# Mutating a minibinder against an SMI1 / KNR4 family protein

The target is an SMI1 / KNR4 family (SUKH-1) protein from Bacteroidota.

Target sequence: MEELEEILLRLDFKKRNEKPKKTIEEIETLIKFQLPLDYKKFLENYMCFEGSVGKEYIQLWSLEELIETNINYGILDNLTKTIGIGGNGSNEFIAIELTEEHVYRIVLSPFIDLDKQYHIEIGTSFTDFLTRLETGKEWFENETE

Starting binder: NEEYRIMIKSALRVIARMLKRLAQIIRENPDMDEEAIEEIARILEKIKALLRQIEELERLMRQ

Here is the predicted structure of the unmutated complex.
């Protein structure tokens, strides 16, 4: 948790001045699984983000945007145990996936074909996902599996 | 121009994953039943759409 806070400060994430307009409970009720603790800390305390981190470009959606965005892109209807959390401004979105082993991972997924078989693991946690980017990891490499 | 390069990179990354999926379908379906053929065709149409997107992005970069 303190590790995440240090990363967010280095990346110049903007802290919230007011309480979020939606609650984590509303999200978890809709998606039917719990969000990881480090990601909840981001959602409750920080605004949306858009910019480069290392060699990749990312968008991270705010708590207020999550439900509408996931519905509009068809993520909740087409992917189980998966919630979109952002994108790359282009053909791919970033998502949190709860695996059959009850472990979270962060994945990169194509918008054009919503299928878990296309998912690339880009982090083992929200904090790890940002750490990998900050250290210069690129998503183009296919040998990360 | 950097924005267009990011989009091309993303499209190529998606195409690469779709090509891997095609190879997997072929490997897993030696009899190539109707369901496998239909899935291959669906994926190929999406690859074609991404290739057209790349072509258009390259055209815009030359302007």
């Amino acid at each position: 948790m303190e590790e995440l806070e240090e990363i967010l400060l280095r990346l110049d994430f903007k802290k919230r001045n007011e309480k979020p307009k939606k609650t984590i409970e509303e999200i978890e009720t809709l998606i039917k699984f719990q969000l990881p603790l480090d990601y909840k800390k981001f959602l409750e305390n920080y605004m949306c983000f858009e910019g480069s981190v290392g060699k990749e470009y990312i968008q991270l959606w705010s708590l207020e945007e999550l439900i509408e965005t996931n519905i509009n892109y068809g993520i909740l209807d087409n992917l189980t145990k998966t919630i979109g959390i952002g994108g790359n401004g282009s053909n791919e979105f970033i998502a949190i996936e709860l695996t059959e082993e009850h472990v979270y991972r962060i994945v990169l997924s194509p918008f054009i074909d919503l299928d878990k078989q296309y998912h690339i693991e880009i982090g083992t946690s929200f904090t790890d996902f940002l750490t990998r980017l900050e250290t210069g990891k690129e998503w183009f490499e296919n040998e990360t599996e | 121009n950097e924005e267009y390069r990011i989009m091309i990179k993303s499209a190529l990354r998606v195409i690469a994953r779709m090509l891997k999926r095609l190879a997997q379908i072929i490997r897993e379906n030696p009899d190539m039943d109707e369901e496998a053929i239909e899935e291959i065709a669906r994926i190929l149409e999406k690859i074609k759409a991404l290739l057209r997107q790349i072509e258009e992005l390259e055209r815009l970069m030359r302007q």

Every structure and effect described here is a computed prediction, and none has been checked by experiment.

1. The first mutant is E3M+I43L. In the starting binder, our initial baseline, E3 on helix 1 has no steady contact with the target, and I43 on helix 2 only grazes target Y118. When the pair is introduced, predicted binding improves. M3 packs against target Y57 and G89, while L43 brushes D113 and Y118. Elsewhere, binder R13 loses its salt bridge to target E56, and binder M18 comes off Y118. Methionine's flexible, nonpolar side chain plausibly suits the tyrosine ring, but neither mutation can take the credit alone. Both carry forward into the new baseline.

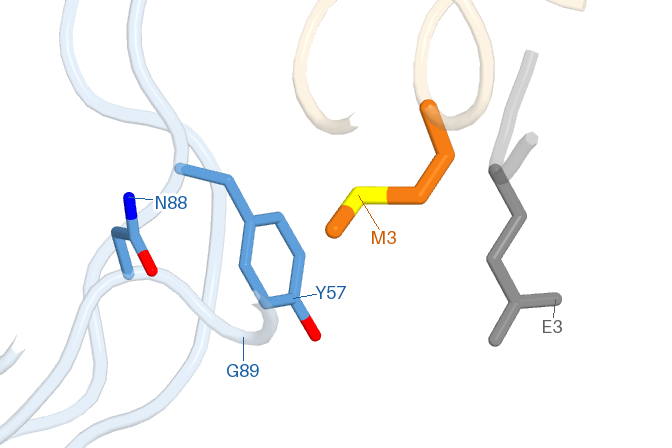
E3M beside target Y57, N88 and G89, with the old side chain in gray, the new one in orange and target residues in blue. The close-ups each come from a single predicted structure, whose polar contacts are dashed; some don't hold up in repeat predictions, and the text doesn't count them.

2. M3E+I6R changes two helix 1 residues that rest on target Y57, with M3 also touching G89. This mutant is probably indistinguishable from the baseline in predicted binding. E3 makes no steady contact, while R6 still packs on Y57. Binder K9 loses its salt bridges to target E56 and E138, and R13 its packing on E92, but binder M18 and K46 gain packing on Y118 and D113, respectively. The gains and losses may cancel, or M3 may matter little. The baseline stays.

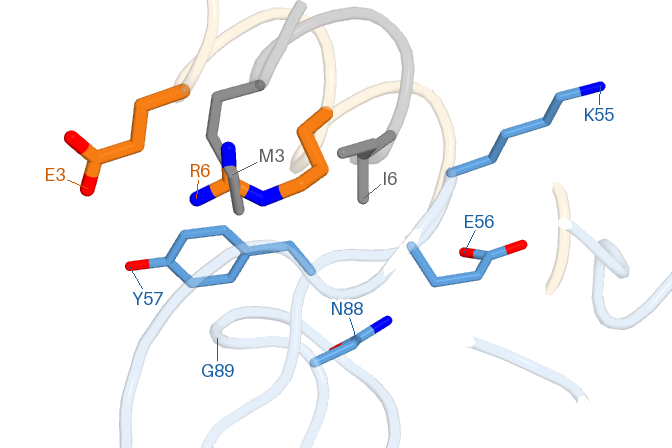
M3E+I6R with target K55, E56, Y57, N88 and G89.

3. K46N alters a helix 2 lysine that works along a target loop: it packs on I112, hydrogen bonds to that residue's backbone and forms a salt bridge with D113. The binder carrying K46N is predicted to underperform the baseline by a wide margin. N46 keeps only the packing on I112, and new packing between binder L43 and target Y118 does not compensate. Asparagine is short and neutral, so it likely lacks both the reach and the charge that this loop favors.

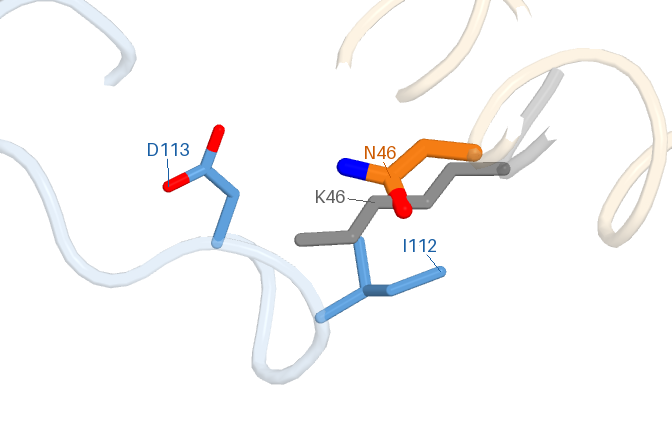
K46N next to target I112 and D113.

4. R17M replaces a helix 1 arginine that forms a salt bridge with target E92, hydrogen bonds to the backbone of Y118, and packs on P110, Y118 and I120. The predicted outcome is a large loss of binding. M17 preserves the packing but makes neither polar interaction, and binder R13 slips off target L108. Methionine can stand in for arginine's hydrocarbon stem, so the missing charged tip is the likely problem.

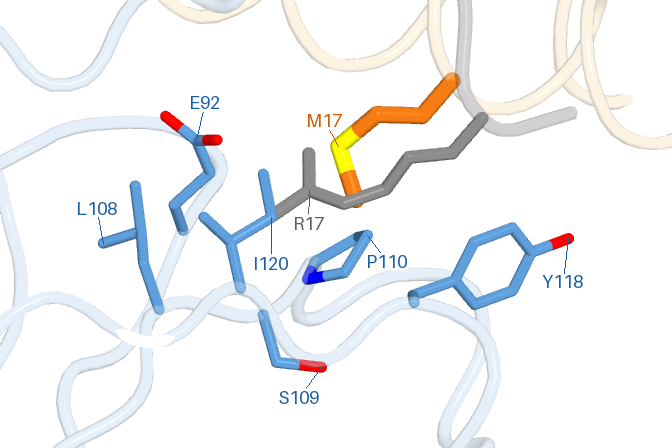
R17M among target E92, L108, S109, P110, Y118 and I120.

5. K46R+L50A changes two positions on helix 2. K46 holds target I112 and D113, while L50 makes only glancing contact with target N91. Versus the baseline, this mutant is expected to bind far worse. The model cannot place it confidently on the target, so there are no new contacts to read. Arginine keeps the charge, but its broad tip may fit the loop poorly, and alanine may give the binder's fold less support than leucine. The two effects cannot be separated.

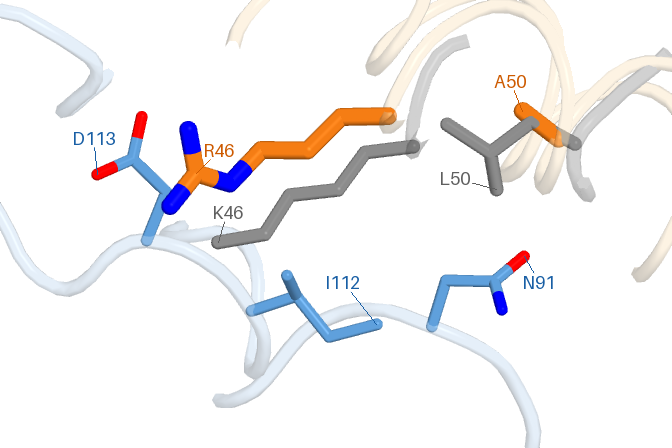
K46R+L50A with target N91, I112 and D113.

6. K46Q puts glutamine in place of the same lysine, the partner of target I112 and D113. When it enters the baseline, predicted binding declines sharply, and no reliable bound arrangement emerges. Glutamine is longer than asparagine and can also donate hydrogen bonds, but it cannot form a salt bridge. Together, the two amide mutants suggest that a neutral polar group is a poor substitute for lysine's positive charge here.

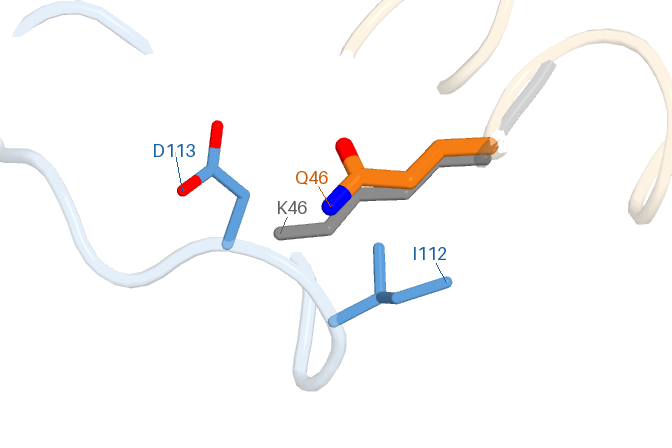
K46Q near target I112 and D113, with the mutant laid onto the earlier design's pose.

7. K20R swaps one positive residue for another at a helix 1 position with no steady target contact. The model flags this mutant as probably tighter than the baseline. R20 has no steady contact either, and the only change at the interface is that binder R21 stops packing on target Y118. The contacts do not explain the gain. K20R joins E3M+I43L in the baseline.

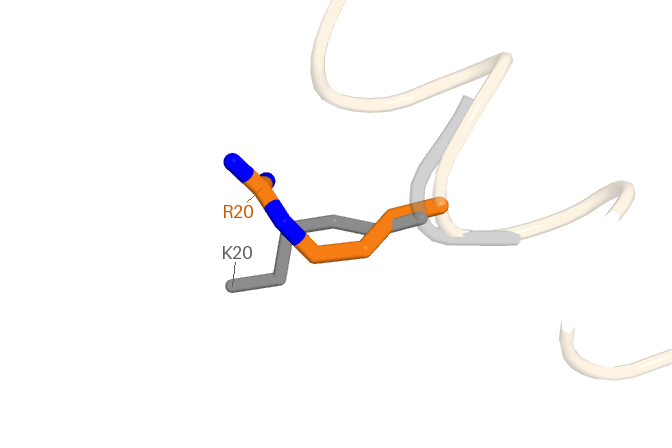
K20R, with no target residue close enough to be drawn.

8. R17Q returns to the arginine that links target E92 to the backbone of Y118 while lying against P110, Y118 and I120. With glutamine there, the binder is predicted to fall far short of the baseline, and its position on the target is uncertain. Glutamine offers hydrogen bonding that methionine could not, but it is shorter than arginine and uncharged. Neither replacement can form a salt bridge with E92, which may be their shared weakness.

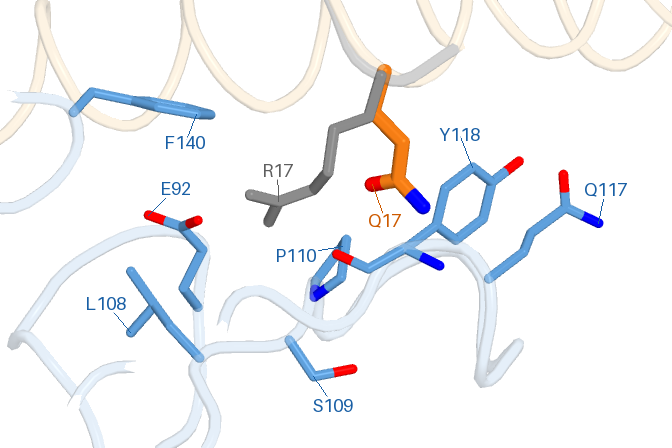
R17Q laid onto the earlier design's pose, with target E92, L108, S109, P110, Q117, Y118 and F140.

9. M7I+R42K makes one mutation in each helix. Binder M7 packs on target S90, and binder R42 forms a salt bridge with target D113. The computed effect on binding is a large loss, with no dependable model of the complex. Isoleucine branches close to the backbone and may not lie against S90 as methionine does, while lysine has less reach than arginine. Either mutation, or both, could be responsible, even though each keeps its residue's chemical class.

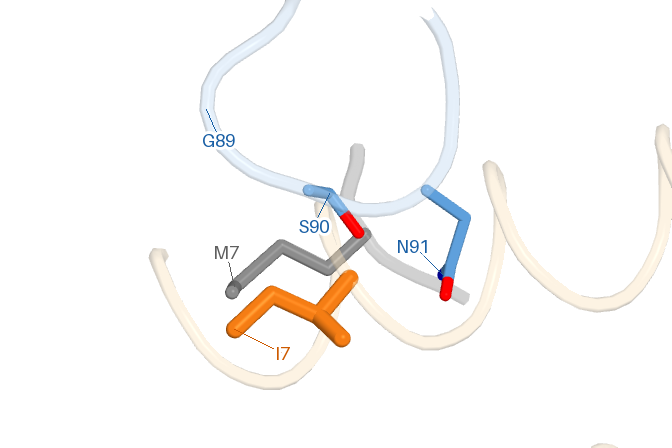
M7I beside target G89, S90 and N91.

10. R13L changes a helix 1 arginine that packs on target E92, L108, I120, W139 and F140. It also forms a salt bridge with E92 and a hydrogen bond to the backbone of W139. Against the baseline, the mutant is predicted to bind much worse, and the model finds no convincing way to dock it. Leucine might seem suited to so many nonpolar neighbors, but it is shorter and can make neither polar interaction. This site appears to need a long stem and a charged tip together.

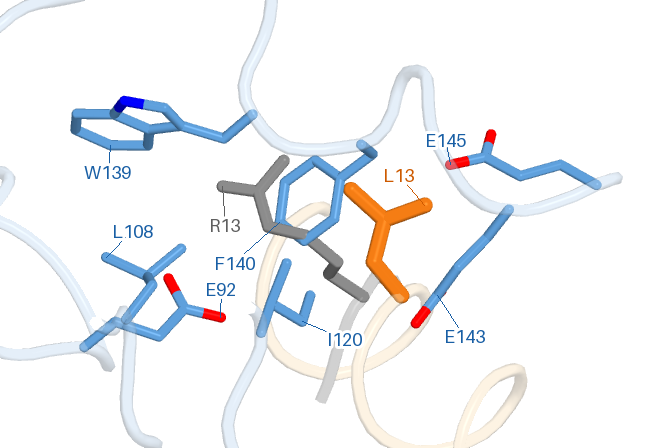
R13L among target E92, L108, I120, W139, F140, E143 and E145.

11. R21K changes an arginine farther along helix 1 that, in the current baseline, only skims target Q117 and Y118. When lysine takes its place, predicted binding improves. K21 forms salt bridges with target D113 and D115 and packs on Q117 and Y118, although binder M18 gives up its packing on D113. The charge is unchanged, so the gain probably comes from shape: lysine's compact tip may settle by the aspartates more easily than arginine's flat one. The baseline is now E3M+I43L+K20R+R21K.

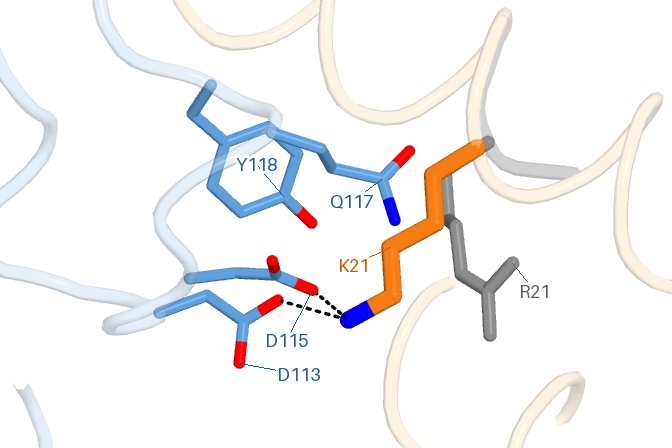
R21K with target D113, D115, Q117 and Y118.

12. R17Q+M18L alters neighbors on helix 1. R17 still spans target E92, P110, Y118 and I120, and M18 now packs on Y118. This mutant is probably much looser than the baseline, and the prediction does not settle on a trustworthy complex. R17Q was already costly alone, so it may account for the whole drop. Leucine evidently does not rescue it, but its own effect at position 18 remains unknown.

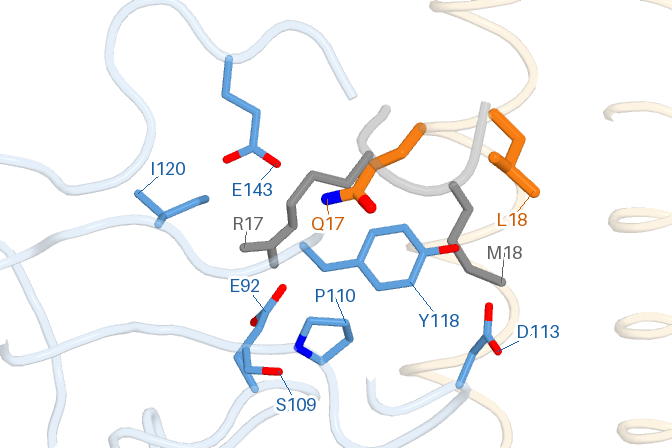
R17Q+M18L with target E92, S109, P110, D113, Y118, I120 and E143.

13. R17Q now appears alone in the baseline containing K21, again replacing the arginine that pairs with target E92 and bonds to the backbone of Y118. This binder is expected to underperform the baseline badly, and its placement is again unresolved. The salt bridges that K21 brought to target D113 and D115 apparently cannot make up for losing arginine a helical turn away.

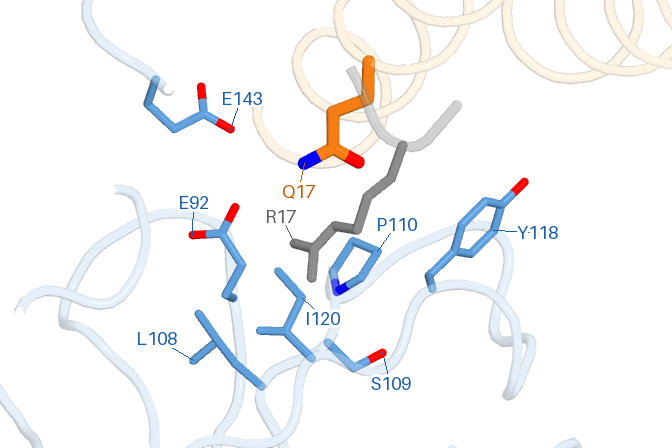
R17Q among target E92, L108, S109, P110, Y118, I120 and E143.

14. R17E reverses the charge of the binder residue that pairs with target E92 and rests on P110, Y118 and I120. The predicted result is a large loss of binding, with no well-defined bound position. Glutamate would probably repel E92, and its carboxylate cannot donate a hydrogen bond to the backbone of Y118. Neutral replacements also fare poorly, so losing the arginine may be enough even without repulsion.

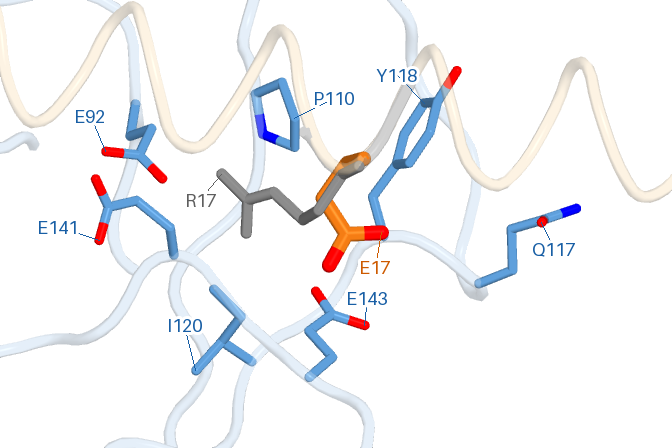
R17E laid onto the earlier design's pose, with target E92, P110, Q117, Y118, I120, E141 and E143.

15. R17Q+L22I combines a mutation at the binder's link to target E92 and Y118 with one at L22, a helix 1 residue that has no steady target contact. Versus the baseline, the pair is computed to bind far worse. This time there are contacts to inspect. Q17 keeps the backbone hydrogen bond and packing with Y118, but loses E92, P110 and I120. I22 makes no steady contact, and binder R13 loses its packing on target L108. Glutamine seems able to do only part of arginine's job.

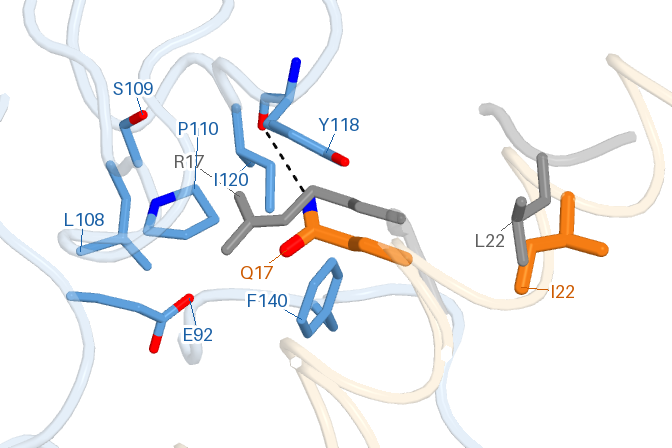
R17Q+L22I with target E92, L108, S109, P110, Y118, I120 and F140.

16. R17Q+D31G replaces that same partner of target E92 and Y118, along with D31, which sits in the binder's loop without steady target contact. When both are introduced, predicted binding falls steeply. Q17 hydrogen bonds to the backbone of Y118 and packs on Y118 and I120, while G31 forms no lasting contact. Binder R13 gains packing on E92, but binder R42 loses its salt bridge to D113. The bridge from position 17 to E92 is absent again, making it the likeliest common cause of the losses at this position.

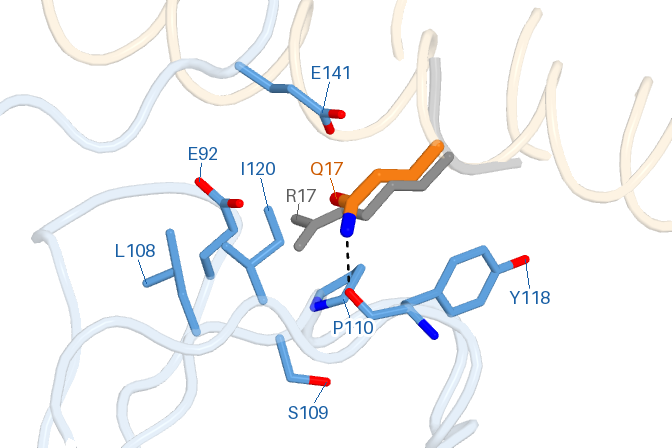
R17Q with target E92, L108, S109, P110, Y118, I120 and E141.

17. K21G removes the binder side chain that pairs with target D113 and D115 and packs on Q117 and Y118. The model marks this mutant as probably far looser than the baseline and cannot position it with confidence. Glycine offers neither charge nor a side chain to pack, and its flexibility tends to destabilize helices. Both the lost contacts and a less stable helix 1 could contribute.

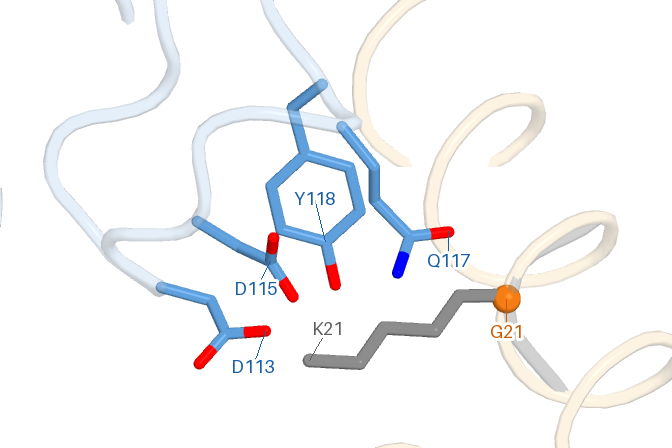
K21G laid onto the earlier design's pose, with target D113, D115, Q117 and Y118.

The best design overall is E3M+I43L+K20R+R21K, which is predicted to bind far better than the starting binder and has a confidently modelled interface.

Final binder: NEMYRIMIKSALRVIARMLRKLAQIIRENPDMDEEAIEEIARLLEKIKALLRQIEELERLMRQ

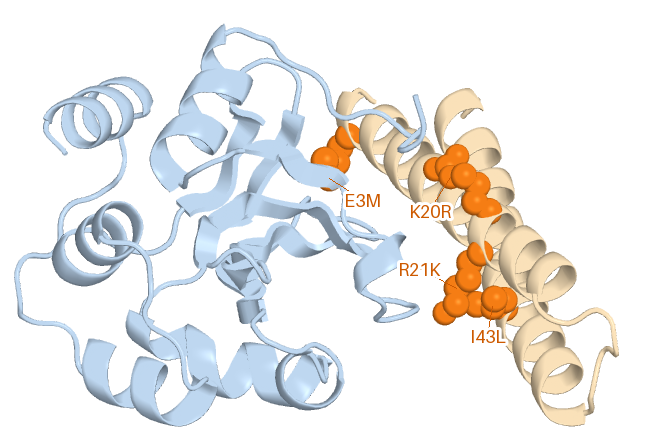
The whole final complex, with the target in pale blue, the binder in pale orange and the side chains that differ from the start as orange spheres.

For this target, the predictions favor long, positively charged side chains that pack along their stems and make polar contacts at their tips. Binder R13 and R17 are central. Both pair with target E92, lie against nonpolar or aromatic residues, and hydrogen bond to the target's backbone, at W139 and Y118, respectively.

Around target D113, the predictions favor lysine at binder positions 21 and 46. K21 also reaches D115, and K46 holds I112. Binder R42 adds a salt bridge to D113, though it was never mutated alone. Arginine is preferred at position 20, for unclear reasons, although in the final model it does hydrogen bond to the backbone of target E141.

The supporting contacts are less well tested. Binder M3, M7, V14 and M18 provide nonpolar packing, K9 pairs with target E56 and E138, S10 hydrogen bonds to N88, N91 and E92, and Q53 bonds to N91. The area around target Y57 seems the most forgiving, since it tolerates M3E+I6R.

The predictions argue against leucine at binder position 13, neutral or acidic residues at 17, glycine at 21 and amides at 46. They also favor treating lysine and arginine as distinct choices, since the preferred one differs even between neighboring positions 20 and 21.